# Reading a nanobody interface, replacement by replacement

The target is a VRR-NUC domain containing protein from an uncultured Caudovirales phage.

Target sequence: MTPEGLVKKTIKAMLSHHKVYYTMPLGAGFGVAGVPDFLCCVDGVFLAVEAKAGKGKTTALQDRQLAAIQAAGGHALVIREKNINELEEKLIWIKQNSTALRR

Starting nanobody, numbered sequentially along its chain, as is the target: QVQLVESGGGLVRPGGSLRLSCAASGSTDLIYSMGWYRQAPGKQRELVARINIFGNTTYADSVKGRFTISRDNAKNAVYLQMNSLKPEDTAVYYCNAYRLSGEAGEYWGQGTQVTVSS

Computed backbone of the complex, before any changes:
Amino acid sequence: MTPEGLVKKTIKAMLSHHKVYYTMPLGAGFGVAGVPDFLCCVDGVFLAVEAKAGKGKTTALQDRQLAAIQAAGGHALVIREKNINELEEKLIWIKQNSTALRR
Amino acid sequence: QVQLVESGGGLVRPGGSLRLSCAASGSTDLIYSMGWYRQAPGKQRELVARINIFGNTTYADSVKGRFTISRDNAKNAVYLQMNSLKPEDTAVYYCNAYRLSGEAGEYWGQGTQVTVSS
Repeated sequence: MTPEGLVKKTIKAMLSHHKVYYTMPLGAGFGVAGVPDFLCCVDGVFLAVEAKAGKGKTTALQDRQLAAIQAAGGHALVIREKNINELEEKLIWIKQNSTALRR
Repeated sequence: QVQLVESGGGLVRPGGSLRLSCAASGSTDLIYSMGWYRQAPGKQRELVARINIFGNTTYADSVKGRFTISRDNAKNAVYLQMNSLKPEDTAVYYCNAYRLSGEAGEYWGQGTQVTVSS
């Protein structure tokens, strides 16, 4: 398993453990370029997660997608080995702060 | 289906050292984090140190610089090197594992006593 594969496996497990709906868009020649690896609904809140490993960097297209999500009111994270705990912290924070807004 | 077995506790004088060990067995796929919590009589259980599968660590402020956590992912084992021990470190130390797959959730060891006394 590649280093990025282990990061993605861990992200999937965290999302499933916290009962998050998510999809992993395919880039098979259709759709928008640079879409994050995970598009999530966390108690009604939009969260995008881009997975990287080691010193891997987001592309300019990925950066534009992440910025557009944030500008639209969603959340966006770039997750790698060093900050993977940030994903779970974000999920917990969203669930704690979204309960009053759920309709 | 995860069993945690601690070892290495005991009695030590102030300034001394101990090394705690904990090994996970059973269904050990994707044990995301392992760590140590402690509970002194009359106090709440508190985090001492935690380490995830990628080696990221978290330490309680009271132990930073004195304790070092490490992990062997192949053995599903976690270790706590405790140096410069103080009487306030006296507690029962519990191994903890946070598993993300299978029967996900937290698993706890039975605890090992650490006593720091003159």

All structures and outcomes here are computed predictions, and none has been confirmed by experiment.

1. Problem: In the binder, CDR1's Tyr32 packs against target Thr10, Met14 and Ile84 and hydrogen-bonds to Asn85. CDR2's Asn56 bonds to the backbone of target Glu81 and touches Lys82. Is p.Tyr32Ile/p.Asn56Phe a good idea or a bad one?

Solution: A bad idea, as predicted binding drops sharply from the baseline, here the starting design. No reliable pose emerges. Both new side chains lack hydrogen-bonding groups, but either replacement could be responsible.

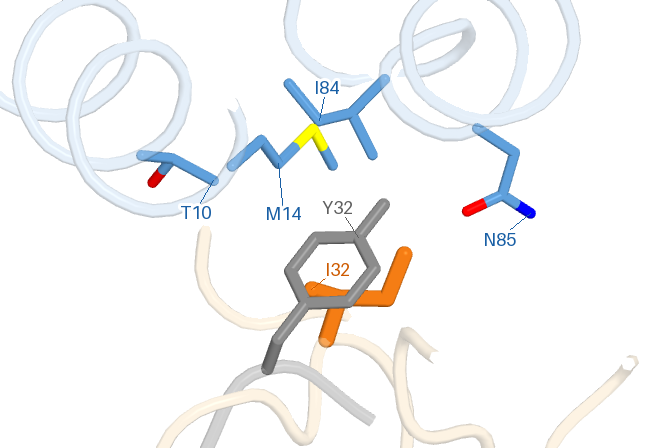
The p.Tyr32Ile replacement beside target Thr10, Met14, Ile84 and Asn85, with the old side chain gray, the new one orange and target residues blue. Throughout, dashed lines are the polar contacts of just the one model drawn; a bond that most other predictions lack is treated as absent in the text.

2. Problem: Would p.Asn56Glu, replacing the binder amide that bonds to target Glu81's backbone, disrupt binding?

Solution: Yes, predicted binding suffers. Glu56 still touches target Lys82, but the hydrogen bond is gone. Asparagine can donate a hydrogen bond to a backbone carbonyl and charged glutamate cannot, which probably explains the loss.

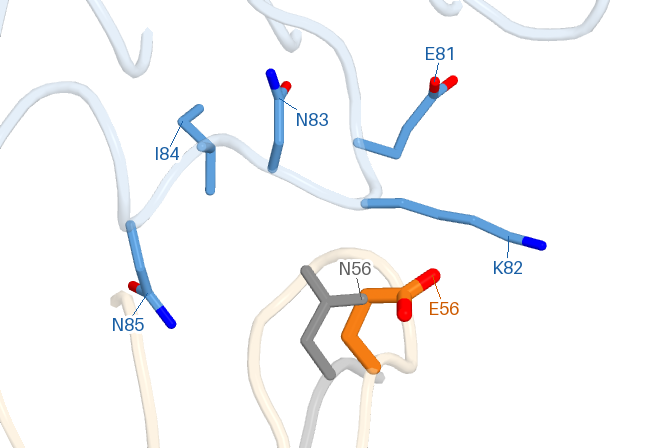
The p.Asn56Glu replacement beside target Glu81, Lys82 and their neighbors.

3. Problem: Binder Asn56 contacts target Glu81 and Lys82, while CDR3's Leu100 rests on target Ala13, Met14 and His17. With p.Asn56His/p.Leu100Met, is predicted binding increased, decreased or unchanged?

Solution: Greatly decreased, with no dependable pose. Histidine may be too bulky for the asparagine's bond, or flexible methionine may fit the helix surface poorly. This mutant cannot separate the two.

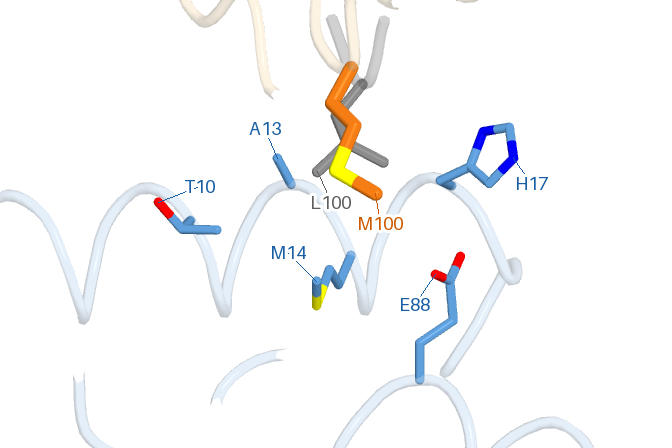
The p.Leu100Met replacement beside target Thr10, Ala13, Met14, His17 and Glu88.

4. Problem: Binder Gly102, in CDR3, has no lasting contact with the target. Does the p.Gly102Pro mutant bind more tightly than the baseline?

Solution: Yes, it is predicted to, and it becomes the new baseline. Pro102 makes no steady contact either, and binder Leu100 even loses its packing on target His17, so contacts don't explain the gain. Proline restricts the backbone and may steady the loop in a useful shape.

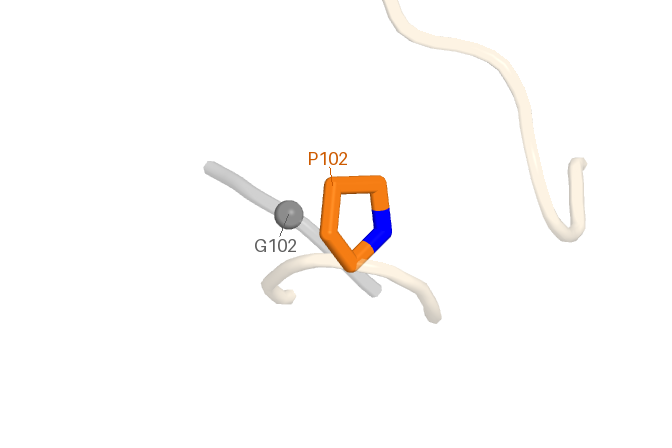
The p.Gly102Pro replacement, with no target residue close enough to draw.

5. Problem: In CDR3, Ser101 has no steady target contact and Ala104 lies against target His17. Is p.Ser101Gly/p.Ala104Gly harmful or helpful to the complex?

Solution: Helpful in the model, and both replacements join the baseline. Gly101's backbone hydrogen-bonds to target His17, which Gly104 only grazes. Binder Tyr98 gains packing on His17 and Glu88, and Leu100 regains His17. Meanwhile, binder Asp29 loses its salt bridge to target Lys9, and binder Ile53 comes away from target Leu6. Shedding two side chains may let CDR3 settle closer to the helix.

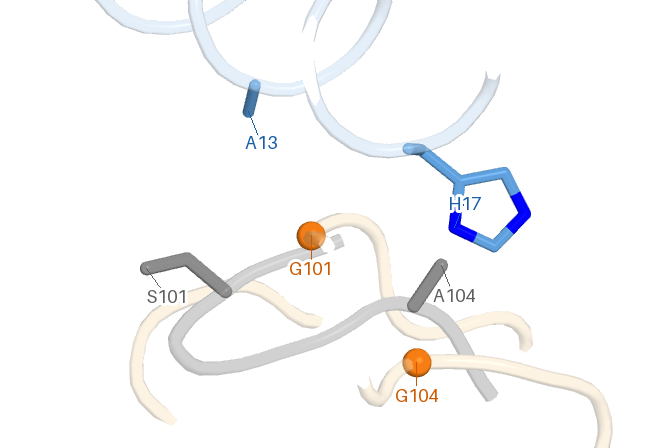
The p.Ser101Gly/p.Ala104Gly replacements near target Ala13 and His17, with the old binder laid onto the new pose.

6. Problem: CDR2's Asn52 brushes target Ile84 and Asn85, and binder Gly101 bonds through its backbone to target His17. How does p.Asn52Thr/p.Gly101Ser alter recognition of the target?

Solution: Predicted recognition worsens. Thr52 has no steady contact, while Ser101 keeps the backbone bond. Binder Tyr32 loses target Met14, although binder Leu30 gains Lys9 and Ala13 and binder Asn56 gains Lys82. Extra contacts evidently need not mean a better fit, and neither replacement can be singled out.

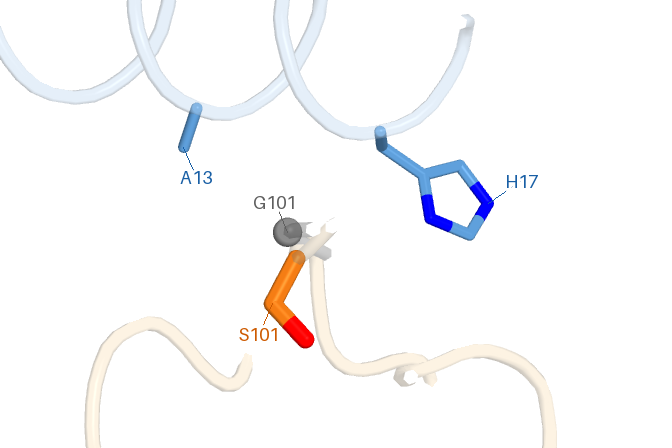
The p.Gly101Ser replacement beside target Ala13 and His17.

7. Problem: In CDR1, Asp29 now only skims target Lys9, while Tyr32 packs on target Thr10, Met14, Ile84 and Asn85 and hydrogen-bonds to the last. Good idea or bad idea: p.Asp29Lys/p.Tyr32Phe?

Solution: Neither, really. Predicted binding holds about steady and the baseline stays. Lys29 finds no regular partner, and Phe32 keeps Thr10, Met14 and Ile84 but loses Asn85. The ring seems to matter more than its hydroxyl, and Asp29 had little contact to lose here.

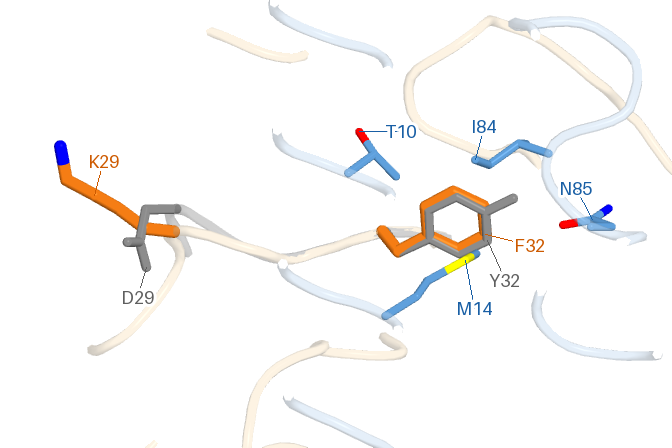
The p.Asp29Lys/p.Tyr32Phe replacements, with target Thr10, Met14, Ile84 and Asn85 drawn.

8. Problem: Binder Leu30, in CDR1, makes glancing contact with target Lys9 and Ala13. Would p.Leu30Phe disrupt binding?

Solution: No, modelled binding looks undisturbed, though no better, so Leu30 stays. Phe30 packs on target Lys9, Thr10 and Ala13. This spot appears to have room for a larger hydrophobic group without rewarding it.

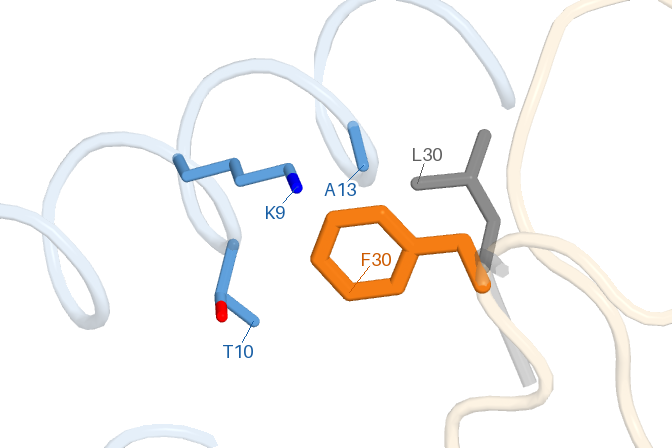
The p.Leu30Phe replacement beside target Lys9, Thr10 and Ala13.

9. Problem: Binder Asn52 lightly touches target Ile84 and Asn85, and binder Leu100 covers target Ala13, Met14 and His17. Does p.Asn52Leu/p.Leu100Ile leave predicted binding increased, decreased or unchanged?

Solution: Increased, and this mutant becomes the baseline. Leu52 packs against Asn85, and Ile100 keeps leucine's partners. Binder Asp29 recovers its salt bridge to target Lys9 and binder Leu30 settles on Lys9 and Ala13, while binder Tyr32 loses its bond to Asn85. The new hydrophobic shapes may seat the whole binder better, though the credit cannot be divided.

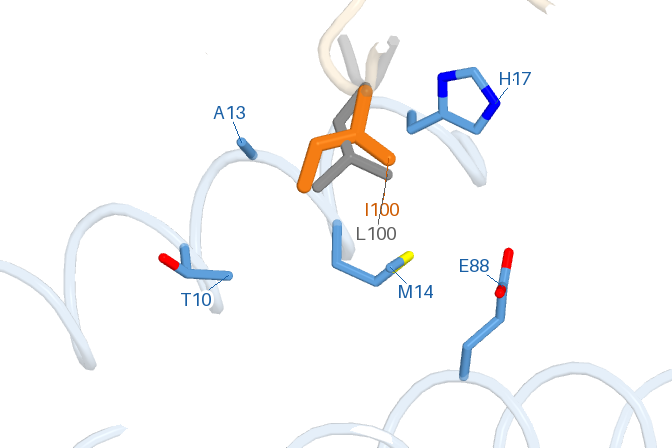
The p.Leu100Ile replacement beside target Thr10, Ala13, Met14, His17 and Glu88.

10. Problem: Binder Leu30 lies on target Lys9 and Ala13, and CDR2's Phe54 nestles among target Leu6, Val7, Thr10, Glu81 and Ile84. Does p.Leu30Met/p.Phe54Leu bind more tightly than the baseline?

Solution: No, far less tightly by prediction, and its pose is uncertain. Since position 30 tolerated phenylalanine earlier, suspicion falls on Leu54, which may underfill the ring's largely hydrophobic site. That remains an inference from a double replacement.

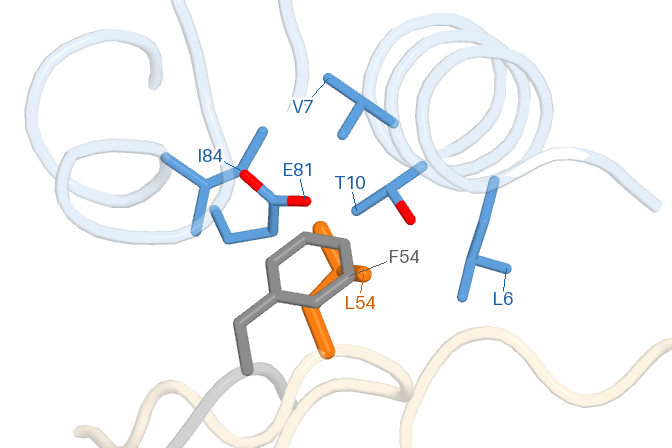
The p.Phe54Leu replacement among target Leu6, Val7, Thr10, Glu81 and Ile84.

11. Problem: Binder Asp29 forms a salt bridge with target Lys9, and CDR3's Gly105 just reaches target His17. Is p.Asp29Leu/p.Gly105His harmful or helpful?

Solution: Very harmful in the model, which cannot place the binder reliably. Leucine has no charge to pair with Lys9, and histidine adds bulk where there was no side chain. Either could upset the fit.

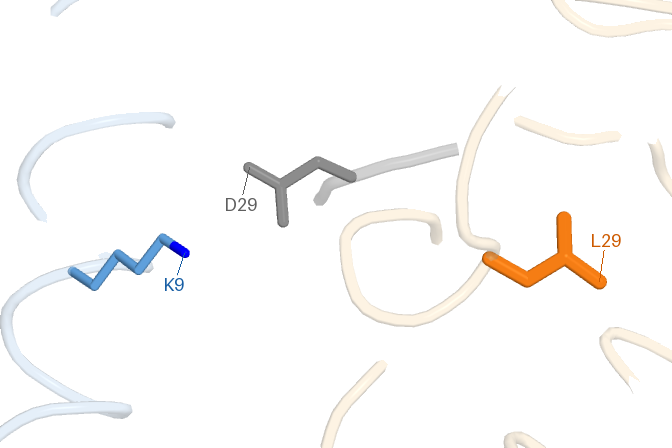
The p.Asp29Leu replacement near target Lys9, with the mutant laid onto the earlier design's pose.

12. Problem: Binder Gly105 has only faint contact with target His17. How does p.Gly105Ser alone alter recognition?

Solution: Predicted recognition worsens greatly, and the pose shifts. Ser105 has no steady contact, binder Asp29 loses its salt bridge, and binder Leu30 leaves target Lys9 and Ala13. New pairings appear, binder residue first: Tyr32 with Ala13, Ile100 with Lys9, and a salt bridge from Arg50 to Glu88. The loop may need glycine's small size or backbone freedom here, which would also fit the histidine result.

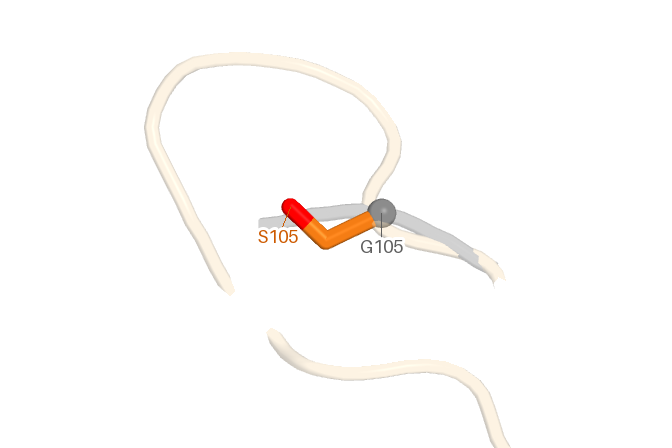
The p.Gly105Ser replacement, with the old binder laid onto the new pose and no target residue close enough to draw.

13. Problem: Binder Asp29 pairs its negative charge with target Lys9. Is p.Asp29Gln a good idea or a bad one?

Solution: A bad one. Predicted binding falls steeply, leaving no trustworthy pose. Neutral glutamine cannot form the salt bridge, which this baseline seems to rely on. Lysine was tolerated in mutant 7, but alongside another replacement and in a baseline where the bridge was already absent.

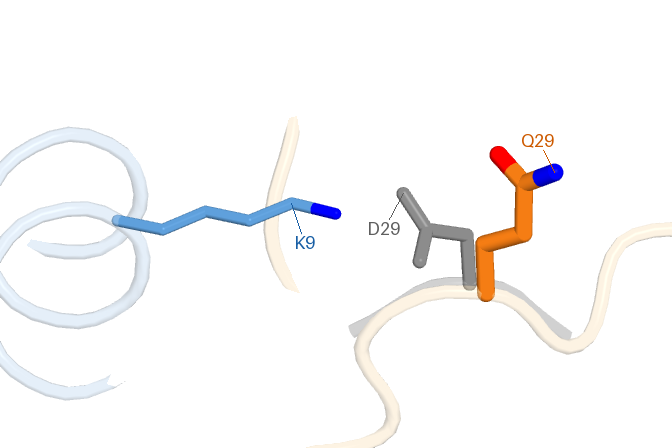
The p.Asp29Gln replacement near target Lys9, with the mutant laid onto the earlier design's pose.

14. Problem: Binder Ile100 sits against target Ala13, Met14 and His17. Would p.Ile100Tyr disrupt binding?

Solution: Yes, severely, according to the prediction, and no convincing pose is found. Leucine and isoleucine both fit this patch of helix, so tyrosine's long, rigid ring is probably too much to accommodate.

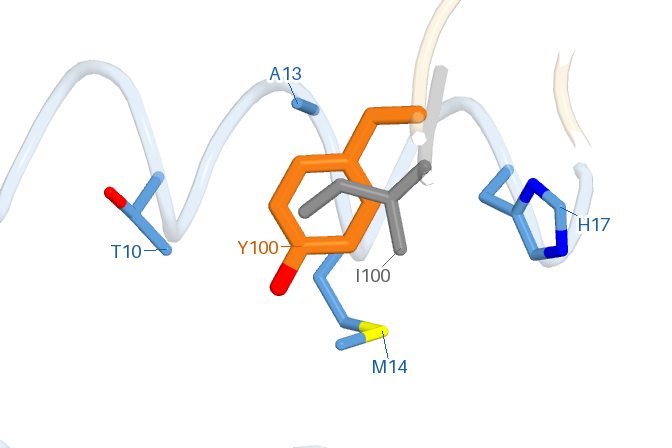
The p.Ile100Tyr replacement near target Thr10, Ala13, Met14 and His17, with the mutant laid onto the earlier design's pose.

15. Problem: In CDR2, Leu52 packs on target Asn85 and Ile53 scarcely meets target Thr10. With p.Leu52Asn/p.Ile53Tyr, is predicted binding increased, decreased or unchanged?

Solution: Strongly decreased, with the pose unresolved. Asn52 was workable in earlier baselines, so crowding by Tyr53 next to binder Phe54 is plausible. Losing leucine's packing may also contribute.

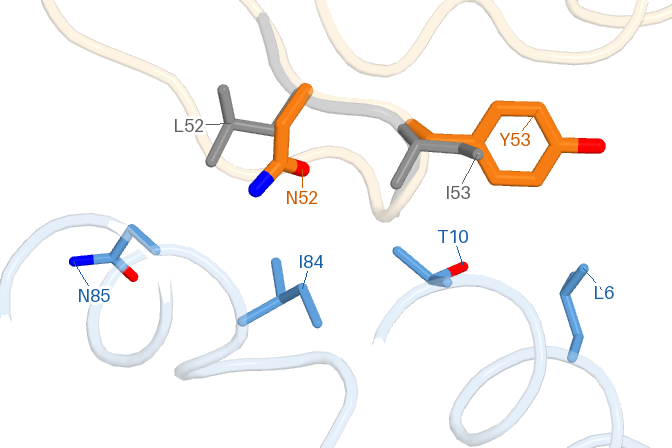
The p.Leu52Asn/p.Ile53Tyr replacements near target Leu6, Thr10, Ile84 and Asn85, with the mutant laid onto the earlier design's pose.

16. Problem: Binder Gly101's backbone now hydrogen-bonds to both target His17 and the backbone of target Ala13. Does the p.Gly101Ser mutant bind more tightly than the baseline?

Solution: No, it is expected to bind much less tightly. Ser101 loses both bonds and only grazes His17, and binder Leu30 slips off Ala13. Serine kept the His17 bond in mutant 6, so it doesn't forbid that bond outright. More likely, even a small side chain hinders the loop's closest approach to the helix.

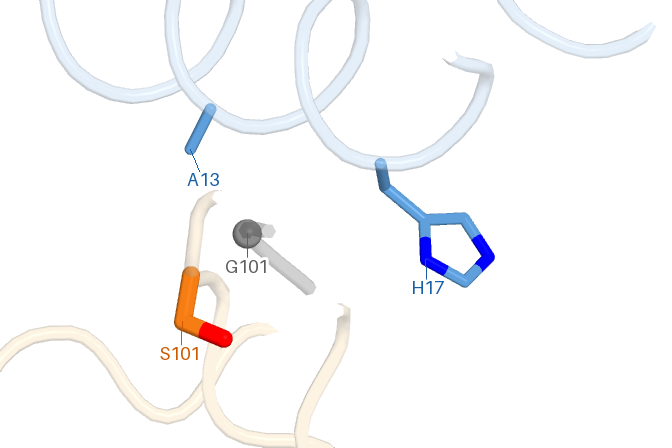
The p.Gly101Ser replacement next to target Ala13 and His17.

17. Problem: Binder Tyr32 lies across target Thr10, Met14 and Ile84. Is p.Tyr32Gln harmful or helpful to the complex?

Solution: Very harmful by prediction, with no settled pose. Flexible, polar glutamine is probably a poor substitute for a flat ring on this mostly nonpolar patch. That reading also fits the mutants carrying phenylalanine, which held steady, and isoleucine, which did poorly.

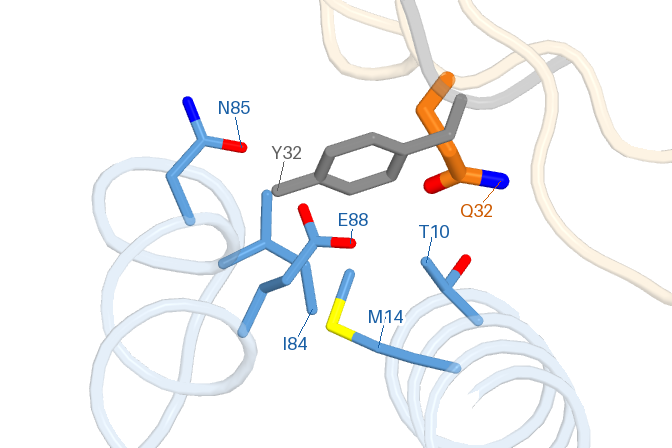
The p.Tyr32Gln replacement beside target Thr10, Met14, Ile84, Asn85 and Glu88.

18. Problem: Binder Phe54 contacts target Leu6, Val7, Thr10, Glu81 and Ile84, and binder Gly101 bonds to target Ala13 and His17. How does p.Phe54Leu/p.Gly101Leu alter recognition?

Solution: Modelled recognition becomes far worse, and the binder cannot be placed with confidence. Leu101 may obstruct an approach that even serine disturbs. Leu54 again appears in a poor mutant, but again with a companion, so its own cost is unknown.

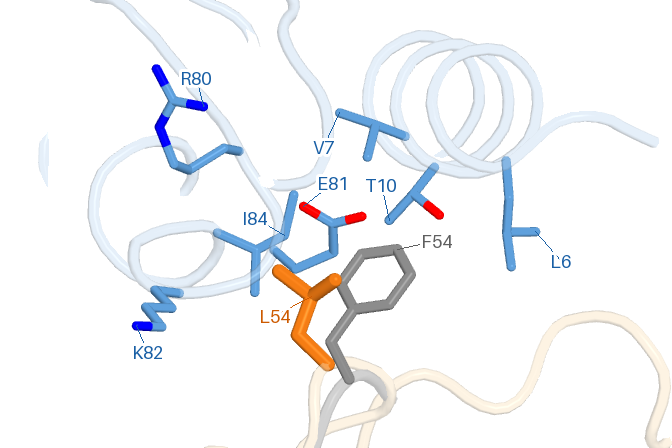
The p.Phe54Leu replacement near target Leu6, Val7, Thr10, Glu81 and Ile84, with the mutant laid onto the earlier design's pose.

19. Problem: Binder Ile100 packs on target Ala13, Met14 and His17, and neighboring Gly101 bonds to Ala13 and His17. Good idea or bad idea: p.Ile100Val/p.Gly101Leu?

Solution: Bad idea. Predicted binding drops sharply and no credible pose results. Valine may leave a small gap, but bulk at position 101 could account for the loss by itself.

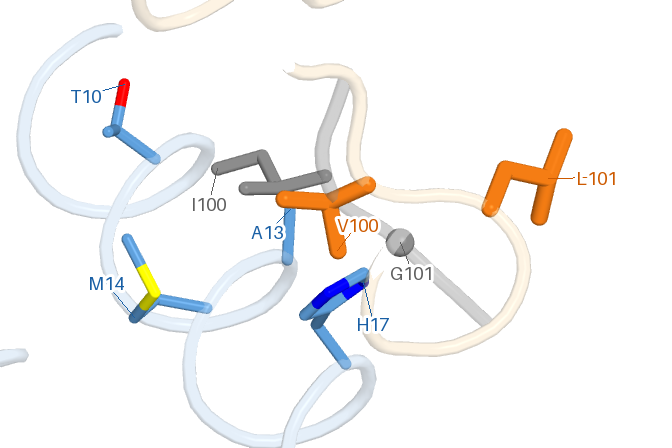
The p.Ile100Val/p.Gly101Leu replacements near target Thr10, Ala13, Met14 and His17, with the mutant laid onto the earlier design's pose.

The best design overall is mutant 9, which carries p.Asn52Leu/p.Leu100Ile/p.Ser101Gly/p.Gly102Pro/p.Ala104Gly. Its predicted binding is far better than the starting nanobody's, and its interface is modelled with confidence.

Final sequence: QVQLVESGGGLVRPGGSLRLSCAASGSTDLIYSMGWYRQAPGKQRELVARILIFGNTTYADSVKGRFTISRDNAKNAVYLQMNSLKPEDTAVYYCNAYRIGPEGGEYWGQGTQVTVSS

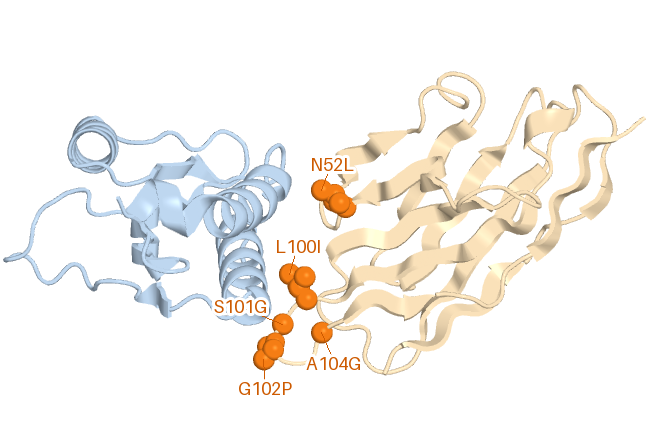
The whole final complex, with the target pale blue, the binder pale orange and side chains that differ from the start as orange spheres.

So what does this target want? The predictions favor a binder that covers the target's helix face from Leu6 to His17 and the adjoining stretch from Glu81 to Glu88. They favor an aromatic ring at binder position 32 over target Thr10, Met14 and Ile84, probably another at 54 by Leu6 and Val7, and a medium-sized aliphatic side chain at 100 against Ala13, Met14 and His17. Binder Leu30 and Leu52 add hydrophobic packing.

The favored polar partners are binder Asp29 for target Lys9 and binder Asn56 for the backbone at Glu81 and Lys82. Binder Tyr98, never replaced, hydrogen-bonds to target His17 and Glu88. In CDR3, the predictions prefer glycine at 101 and 105, proline at 102, and possibly glycine at 104.

They argue against adding side chains at binder positions 101 or 105, placing a large ring at 100, giving up the ring at 32, putting an acid at 56, or removing the charge at 29 once its salt bridge has formed.